The target is a protein from a Rhodospirillales bacterium that contains a DUF6898 domain, a family named for its unknown function. The binder is a nanobody, a single antibody domain that contacts its target through three loops, CDR1 to CDR3, and sometimes through the framework between them. Residues of both chains are numbered sequentially along the sequences shown.

Target sequence: MEYKNVKLRKVYFEFHQVGRARKCVAIDPITGREITMVCAPGYSVSALKKMAARKLAYVIWKDREKRRQT

Starting binder sequence: QVQLQESGGGLVQAGGSLRLSCAASGRLSSNALMAWFRQTPGKEREFVAAIRLSSGITLYADSVKGRLTISRGNAKNTVSLQMNVLKPDDTAVYYCAAAPGGPGSTWRYWGQGTQVTVSS

Predicted complex (target, then binder):
Amino acid sequence: MEYKNVKLRKVYFEFHQVGRARKCVAIDPITGREITMVCAPGYSVSALKKMAARKLAYVIWKDREKRRQT
Amino acid sequence: QVQLQESGGGLVQAGGSLRLSCAASGRLSSNALMAWFRQTPGKEREFVAAIRLSSGITLYADSVKGRLTISRGNAKNTVSLQMNVLKPDDTAVYYCAAAPGGPGSTWRYWGQGTQVTVSS
């Protein structure tokens, strides 16, 4: 994963039931960036949090790469 | 498009309390996140607390948990920061910020800031 140079100090999570789907939102409070992930059945809350946090770190890394393309 | 206005700053003695308020004018998504940041001269802005307007779910920096409380205000798209047991280290300009929520969301909107000064 290209996000290993992105260190998220604290990631916050929200879980929502939207119809039949359960969704996990991961939020980086520093940037205000967030991602939403559909919660796959059979995963623990801890595992879902880790998966969502990894996706969030990737998105933030991508934002930083865009800023470097000058 | 969205304007944020802070109020409630001022001078307070250590151990005292202060309540900040921030109102958003204009169209803010129901999925919006509103937050407080603070900044002292020569340092980067520091995240303090945030709240999801739709759900009331709150987020706190570890440095302020238990002393500062973010809540939704009485008026629509208003948040407040209750600040208790204030310390001189809490002296800063406090900024209100808002993010629309969802994909691509960032702290897009910022207020002008309100000064909080805690004297010993």

The site on the target is built mostly from strands and the loop joining them. Tyr12, Phe13, Glu14, Val25, Ile27, Gly32, Arg33 and Glu34 lie in strands; Lys10, Pro29, Ile30 and Thr31 lie in loops; Ile60 and Asp63 lie on a helix nearby. The surface therefore mixes greasy patches with charges of both signs.

In the starting design, binder Arg52 (CDR2) forms salt bridges with target Glu14 and Glu34. Binder Ile57 and Leu59, also in CDR2, rest against Glu14 and Tyr12. In CDR3, binder Trp107 lies over Thr31 and Gly32, its side chain hydrogen-bonds to the backbone of Pro29, and its own backbone pairs with that of Thr31. The framework helps too: Phe47 touches Pro29, the backbone of Tyr60 hydrogen-bonds to Tyr12, and Asp62 forms a salt bridge with Lys10.

The complexes and the binding outcomes described here are all computed, not measured; they are plausible, but remain predictions.

**Variant 1: L59M**

It seems that L59M, a CDR2 mutation placed in the starting design, is favorable to binding. Leu59 lies against target Tyr12, and Met59 does the same. Both side chains are nonpolar, so the character of the contact is preserved, but the listed contacts do not explain the predicted gain. The L59M design becomes the current lead.

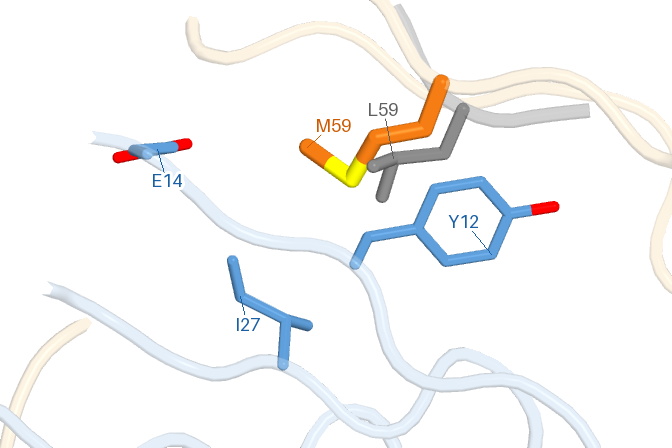
Close-up of L59M, with the old side chain in gray, the new one in orange, and target residues Tyr12, Glu14 and Ile27 in blue. Throughout, dashed lines are the polar contacts of just the one model drawn; the text counts only contacts that most of the models share.

**Variant 2: L33K, R52N, W107H**

Versus the current lead, the variant carrying L33K (CDR1), R52N (CDR2) and W107H (CDR3) is probably much the weaker binder. In the lead, Leu33 only grazes the target, Arg52 bridges Glu14 and Glu34, and Trp107 covers Thr31 and Gly32. With all three replaced, the prediction no longer settles on a dependable placement, so there are no new contacts to read. Asn52 has no charge to offer the two glutamates, which may contribute, but the mutations cannot be separated. The lead stays as it was.

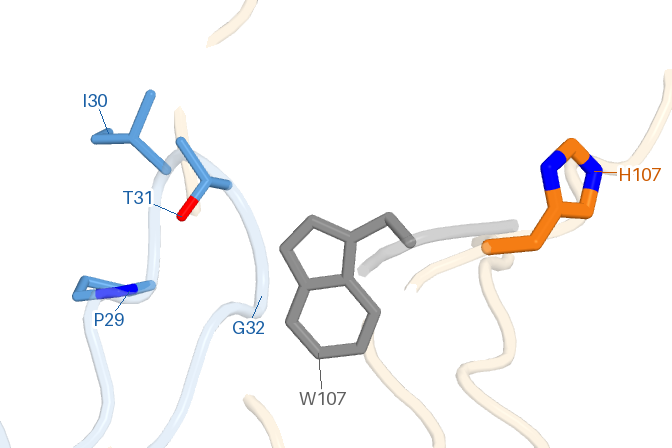
Close-up of W107H laid onto the earlier design's pose, with target residues Pro29, Ile30, Thr31 and Gly32.

**Variant 3: R52Q, P103S, G104A**

Summary for R52Q in CDR2 with P103S and G104A in CDR3: a large predicted setback. Pro103 and Gly104 make only slight contact with target Arg33, whereas Arg52 holds both glutamates. Again the binder loses any reliable modelled position. Gln52 is polar but neutral, so it cannot replace a salt bridge; that is a reasonable suspicion, not proof, because three residues change together. The lead is unchanged.

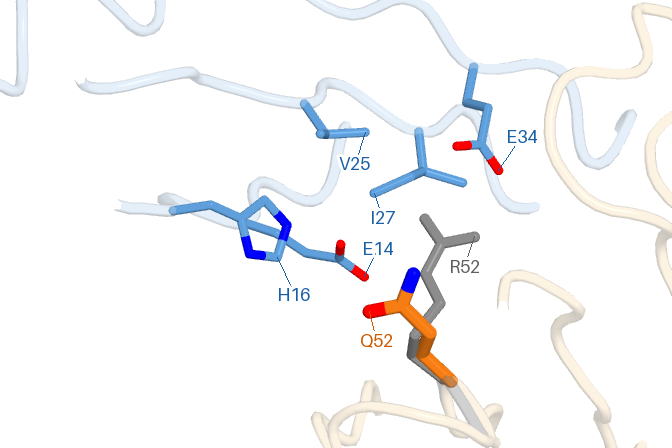
Close-up of R52Q laid onto the earlier design's pose, with target residues Glu14, His16, Val25, Ile27 and Glu34.

**Variant 4: A99T, G104S**

The engagement of the A99T, G104S variant with the target likely intensifies. Both mutations are in CDR3. Ala99 has no steady contact, and Thr99 gains only a light touch on target Gly32. Gly104 merely brushes Arg33, while Ser104 hydrogen-bonds to it. Nearby, binder Thr106 now lies against Arg33, although the backbone hydrogen bond from Gly102 to Glu34 disappears. The added polar group at position 104 may help, but the two mutations are not tested apart. This variant becomes the current lead.

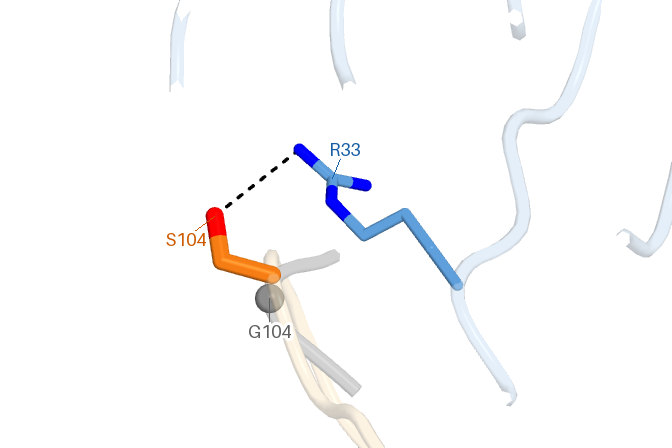
Close-up of G104S, with target residue Arg33.

**Variant 5: R52K, I57T, S104T**

Binding of the binder to the target, given R52K and I57T in CDR2 and S104T in CDR3, is predicted to drop. Lys52 keeps the positive charge and both salt bridges, to Glu14 and Glu34. Thr57 still rests on Glu14 and adds a hydrogen bond to it. Thr104, however, loses Ser104's hydrogen bond to Arg33, and framework Phe47 moves from Tyr12 toward Ile30. With gains and losses mixed, the contacts do not settle which change is responsible. The lead is retained.

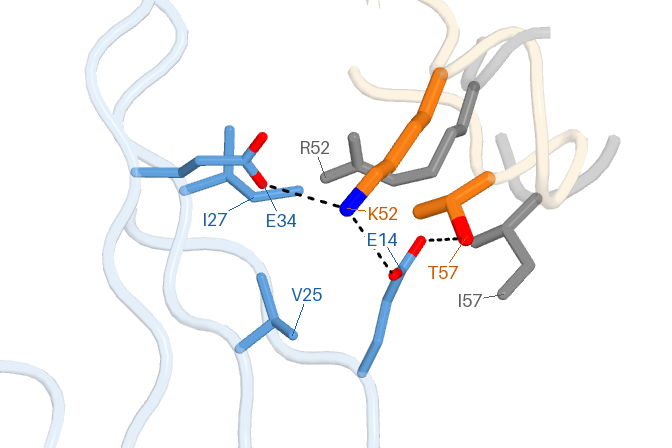
Close-up of R52K and I57T, with target residues Glu14, Val25, Ile27 and Glu34.

**Variant 6: T106Y, W107Y**

It seems that T106Y and W107Y, neighbors in CDR3, are inconsequential for binding when placed together in the current lead. Yet the contacts change visibly. Thr106 touches only target Arg33; Tyr106 reaches Thr31, Arg33 and Asp63, and hydrogen-bonds to Asp63. Tyr107 keeps the side-chain hydrogen bond to the backbone of Pro29 and the backbone pairing with Thr31, gives up Trp107's bond to the backbone of Ile30, and spreads over Pro29 to Gly32. Both Trp and Tyr are aromatic and can hydrogen-bond, which may be why the exchange is tolerated. The lead does not change.

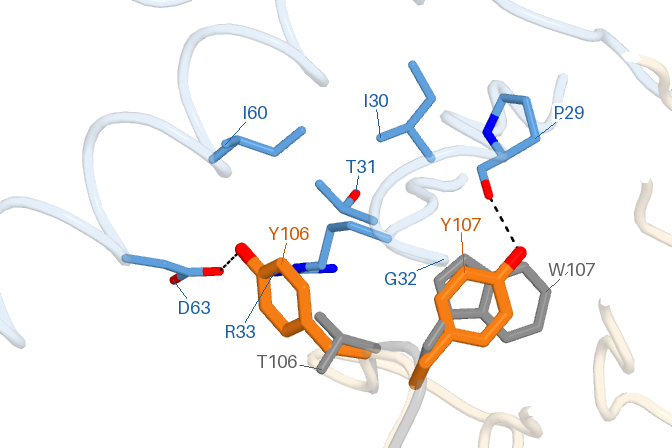
Close-up of W107Y and T106Y, with target residues Pro29, Ile30, Thr31, Gly32, Arg33, Ile60 and Asp63.

**Variant 7: R52T**

Versus the current lead, the R52T variant is probably far the weaker binder. This CDR2 mutation stands alone, so the predicted loss belongs to it. Arg52 bridges target Glu14 and Glu34; with Thr52 the modelled complex has no trustworthy arrangement. The likely reason is charge: Thr is short and neutral, and leaves two acidic residues without their partner. The lead remains in place.

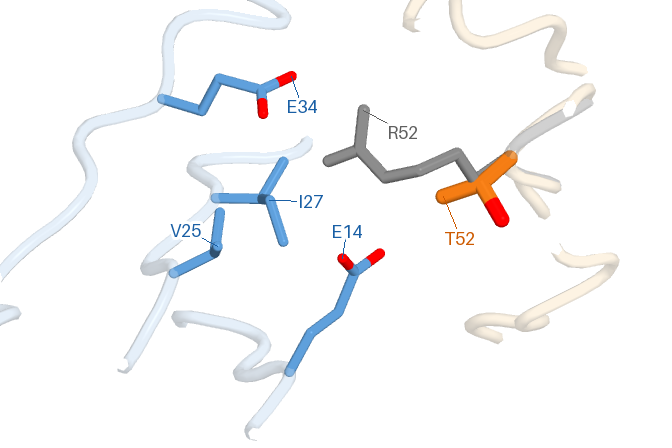
Close-up of R52T laid onto the earlier design's pose, with target residues Glu14, Val25, Ile27 and Glu34.

**Variant 8: I57W, S104I, S105D**

Summary for I57W in CDR2 with S104I and S105D in CDR3: a neutral change, by prediction. Ile57 rests on target Glu14 alone, while the larger Trp57 covers Tyr12, Phe13, Glu14 and Ile27. Ile104, which is nonpolar, loses Ser104's hydrogen bond to Arg33. Asp105, like Ser105, makes only slight contact with Gly32 and Arg33. The broader surface at 57 may be offset by the loss at 104, though the combination cannot show this. The lead is kept.

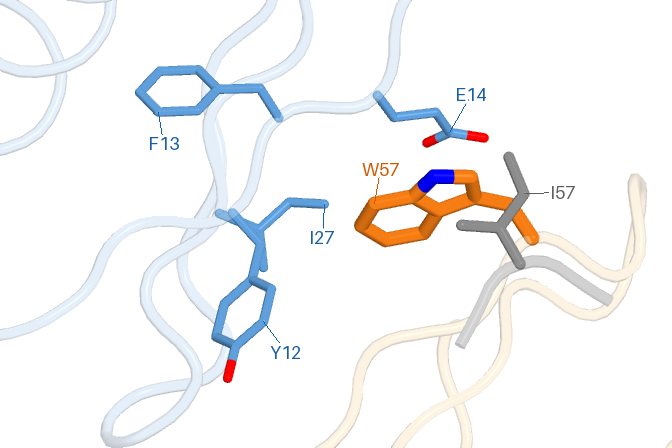
Close-up of I57W, with target residues Tyr12, Phe13, Glu14 and Ile27.

**Variant 9: R52Q, T106N**

The engagement of the R52Q, T106N variant with the target likely fades severely. Arg52 in CDR2 supplies the salt bridges to Glu14 and Glu34, and Thr106 in CDR3 lies against Arg33. After the two mutations, neither replacement has a dependable modelled contact. The loss of charge at 52 is consistent with the result, but T106N comes with it and its share is unknown. The lead stands.

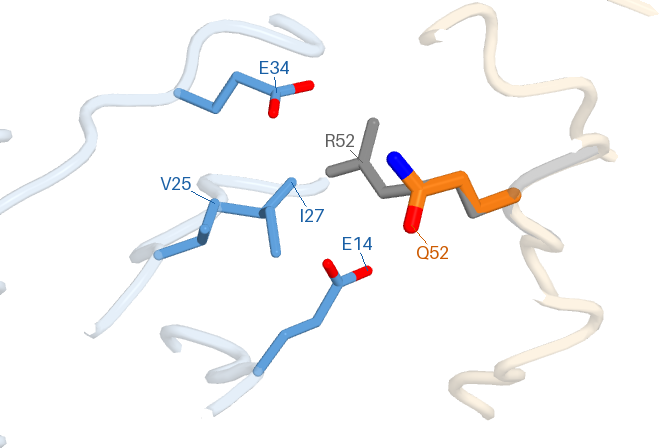
Close-up of R52Q laid onto the earlier design's pose, with target residues Glu14, Val25, Ile27 and Glu34.

**Variant 10: L33I, S105G**

Binding of the binder to the target, given L33I in CDR1 and S105G in CDR3, is expected to drop. Leu33 lightly touches target Ile27, Gly32 and Glu34; Ile33 settles against Ile27 instead. Gly105 keeps Ser105's slight contacts and adds one with Glu34, but Thr106 no longer rests on Arg33. Leu and Ile are equally greasy and differ in shape, so fit may matter here, although S105G could also be involved. The lead is not replaced.

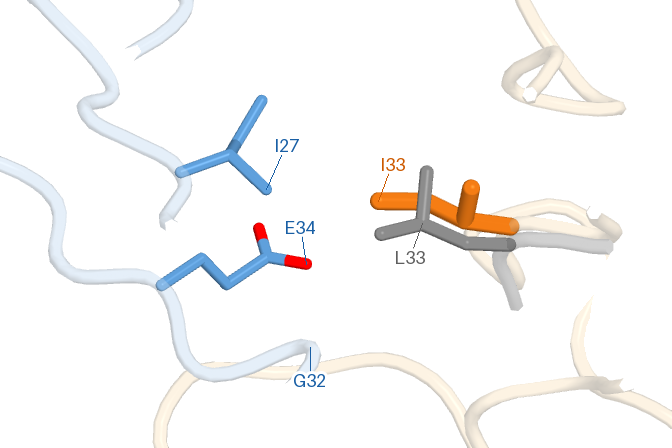
Close-up of L33I, with target residues Ile27, Gly32 and Glu34.

**Variant 11: T106Y**

It seems that T106Y, placed alone in CDR3 of the current lead, is inconsequential for binding. Thr106 lies against target Arg33. Here Tyr106 makes only light contact with Thr31, Gly32 and Arg33, without the Asp63 hydrogen bond modelled when Tyr107 is beside it. A larger aromatic side chain adds little if it does not settle on the surface, which may explain the level result. The lead still carries Thr106.

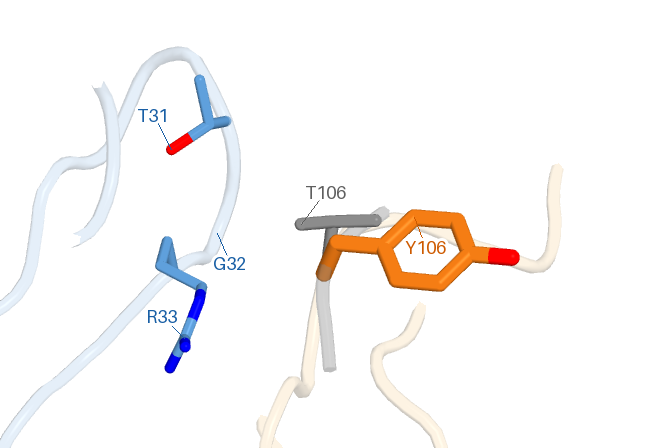
Close-up of T106Y, with target residues Thr31, Gly32 and Arg33.

**Variant 12: I57H, T106Y, W107Y**

Versus the current lead, the variant combining I57H in CDR2 with T106Y and W107Y in CDR3 is probably the stronger binder. Tyr106 again reaches Thr31, Arg33 and Asp63, with a hydrogen bond to Asp63, and Tyr107 again spreads over Pro29 to Gly32. What is new is His57: where Ile57 touches only Glu14, His57 lies against both Tyr12 and Glu14 and hydrogen-bonds to Glu14. Since the tyrosine pair without I57H is predicted to be neutral, the gain points to His57 in this setting, plausibly because it adds a polar group beside an acidic residue. This variant becomes the current lead.

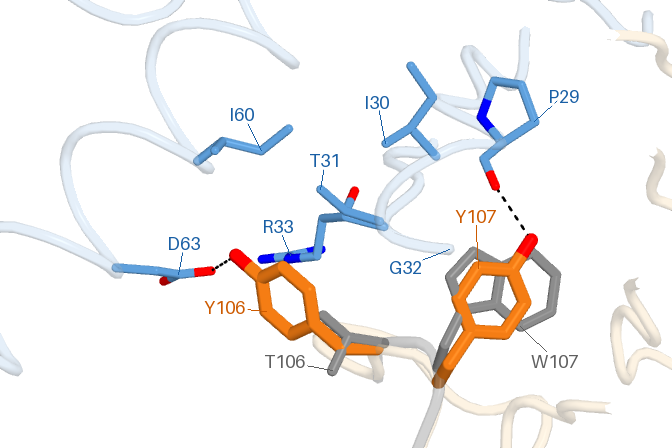
Close-up of W107Y and T106Y, with target residues Pro29, Ile30, Thr31, Gly32, Arg33, Ile60 and Asp63.

**Variant 13: R52P, Y107R**

Summary for R52P in CDR2 and Y107R in CDR3: a large setback, as predicted. The pair alters two well-connected positions at once, Arg52 with its salt bridges to Glu14 and Glu34, and Tyr107 with its place along Pro29 to Gly32. No dependable pose is predicted afterward. Pro52 carries no charge, which fits the loss, but the effect of Arg107 cannot be told apart from it. The lead is unaltered.

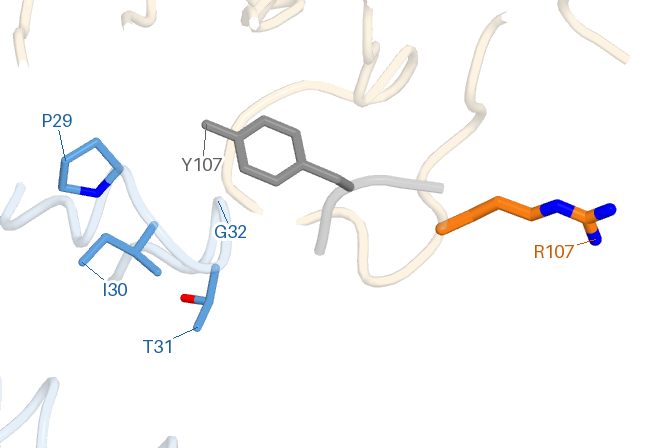
Close-up of Y107R laid onto the earlier design's pose, with target residues Pro29, Ile30, Thr31 and Gly32.

**Variant 14: R52K, H57Y, Y106D**

The engagement of the variant with R52K and H57Y in CDR2 and Y106D in CDR3 likely fades greatly. Lys52 now lies against target Ile27 and makes neither glutamate salt bridge. Tyr57 keeps Tyr12 but loses Glu14. Asp106 gives up the contacts with Thr31, Arg33 and Asp63 for a salt bridge with the target's Arg67. Several backbone hydrogen bonds are also exchanged: those of Gly102 to Glu34 and Ser104 to Arg33 appear, while that of Tyr60 to Tyr12 is lost. One new salt bridge may not repay two lost ones, but the three mutations share the result. The lead holds.

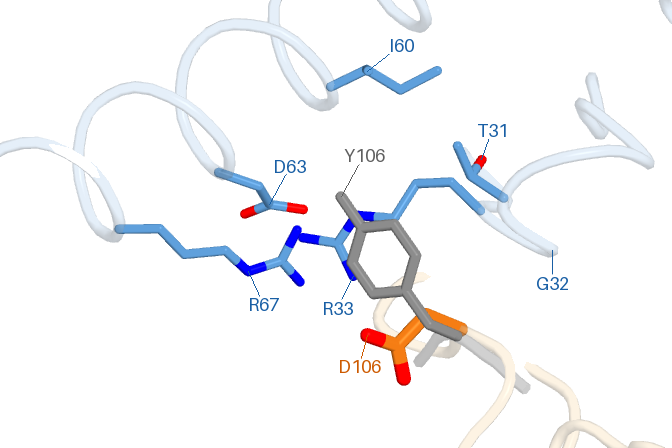
Close-up of Y106D, with target residues Thr31, Gly32, Arg33, Ile60, Asp63 and Arg67.

**Variant 15: S55Y, S104Q**

Binding of the binder to the target, given S55Y in CDR2 and S104Q in CDR3, is predicted to drop. Ser55 only skims target Glu14, whereas Tyr55 rests on His16. Gln104 lies against Arg33, which Ser104 touches only slightly in this lead. Both new residues thus gain contact, yet His57 loses Tyr12 and Met59 loses Pro29. The bulk of Tyr55 may disturb its CDR2 neighbors, though S104Q cannot be excluded. The lead is carried on unchanged.

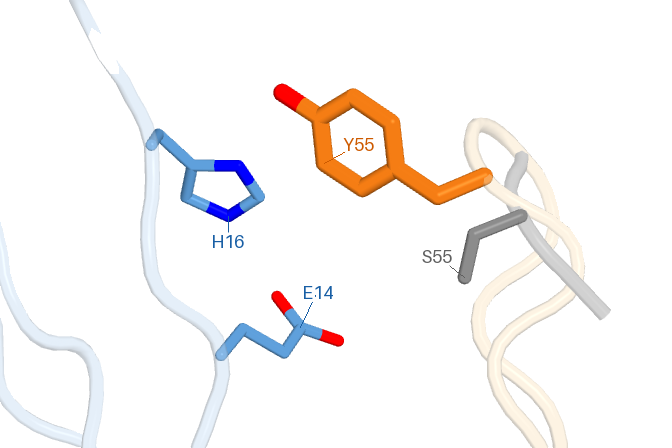
Close-up of S55Y, with target residues Glu14 and His16.

**Variant 16: S104G, Y107L**

It seems that S104G and Y107L, both in CDR3, are strongly unfavorable to binding when placed in the current lead. Leu107 keeps the backbone pairing with target Thr31 and the contact with Thr31 and Gly32, but loses Pro29 and Ile30, along with the side-chain hydrogen bond to the backbone of Pro29. Gly104 gains a backbone hydrogen bond to Arg33. Leu has no polar group with which to replace tyrosine's hydrogen bond, a likely contributor, although S104G is present too. The lead is again kept.

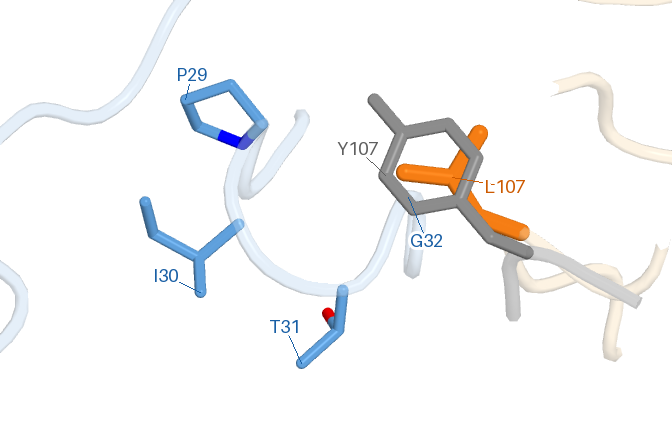
Close-up of Y107L, with target residues Pro29, Ile30, Thr31 and Gly32.

**Variant 17: L33I, Y106A**

Versus the current lead, the variant with L33I in CDR1 and Y106A in CDR3 is probably the weaker binder. Leu33 rests on target Gly32; Ile33 only skims Ile27 and Glu34. Tyr106 lies against Thr31, Arg33 and Asp63 and hydrogen-bonds to Asp63, while Ala106 retains just slight contact with Thr31, Gly32 and Arg33. Ala is too small and nonpolar to replace those interactions, which may matter, but L33I changes at the same time. The lead does not move.

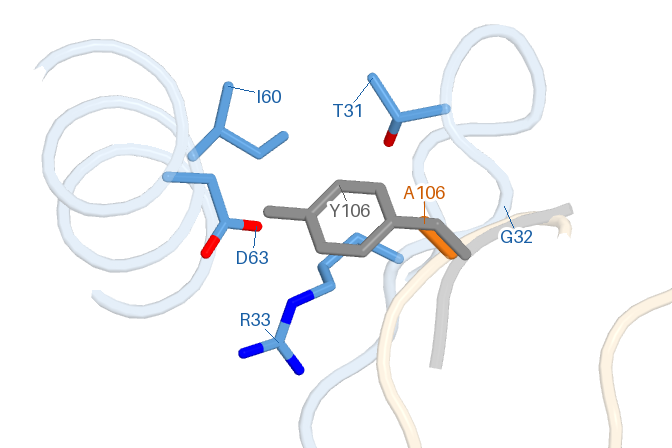
Close-up of Y106A, with target residues Thr31, Gly32, Arg33, Ile60 and Asp63.

**The best design and what the target wants**

The overall best is the I57H, T106Y, W107Y variant, which also carries L59M, A99T and G104S from earlier leads. It is predicted to bind far better than the starting design.

Final binder sequence: QVQLQESGGGLVQAGGSLRLSCAASGRLSSNALMAWFRQTPGKEREFVAAIRLSSGHTMYADSVKGRLTISRGNAKNTVSLQMNVLKPDDTAVYYCAATPGGPSSYYRYWGQGTQVTVSS

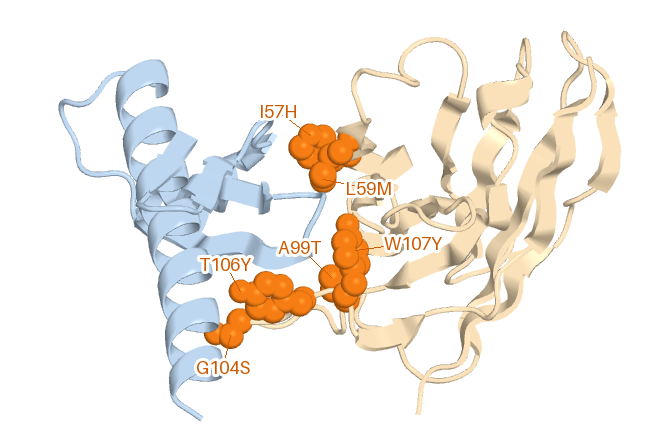
The whole final complex, with the target in pale blue, the binder in pale orange, and the side chains that differ from the start as orange spheres.

The predictions favor, above all, an arginine at binder position 52, facing target Glu14 and Glu34. Thr alone brings a large predicted loss, and Asn, Gln and Pro appear only in variants that fare equally badly. Lys can keep both salt bridges, but both variants containing it are predicted to be weaker, so positive charge alone may not suffice.

At position 107, along Pro29 to Gly32, they favor an aromatic side chain that can also hydrogen-bond: Trp and Tyr both serve. Leu, His and Arg occur only in combinations with large predicted losses, so they are best avoided, with some doubt about each one's own effect. At position 57, His beside Tyr12 and Glu14 is favored when Tyr106 and Tyr107 are present. More contact is not enough by itself, since Trp57 covers more surface in a variant predicted to be no better.

Position 106 is more permissive. Thr and Tyr are predicted to be equivalent when exchanged alone, while Ala, Asn and Asp appear only in weaker combinations. At position 33, Leu is the safer choice, as Ile and Lys occur only in losing company. Met59 is favored over Leu59. Ser104 belongs to the best design, but its benefit is never separated from that of Thr99. A bulky Tyr55 is a doubtful choice.

The framework contacts of Phe47, Tyr60 and Asp62 are never varied, so keeping them is prudence, not a tested lesson. Overall, the predictions favor matching the target's acidic pair with Arg52 and its Pro29 to Gly32 stretch with a polar aromatic residue, then adding contacts that leave both in place.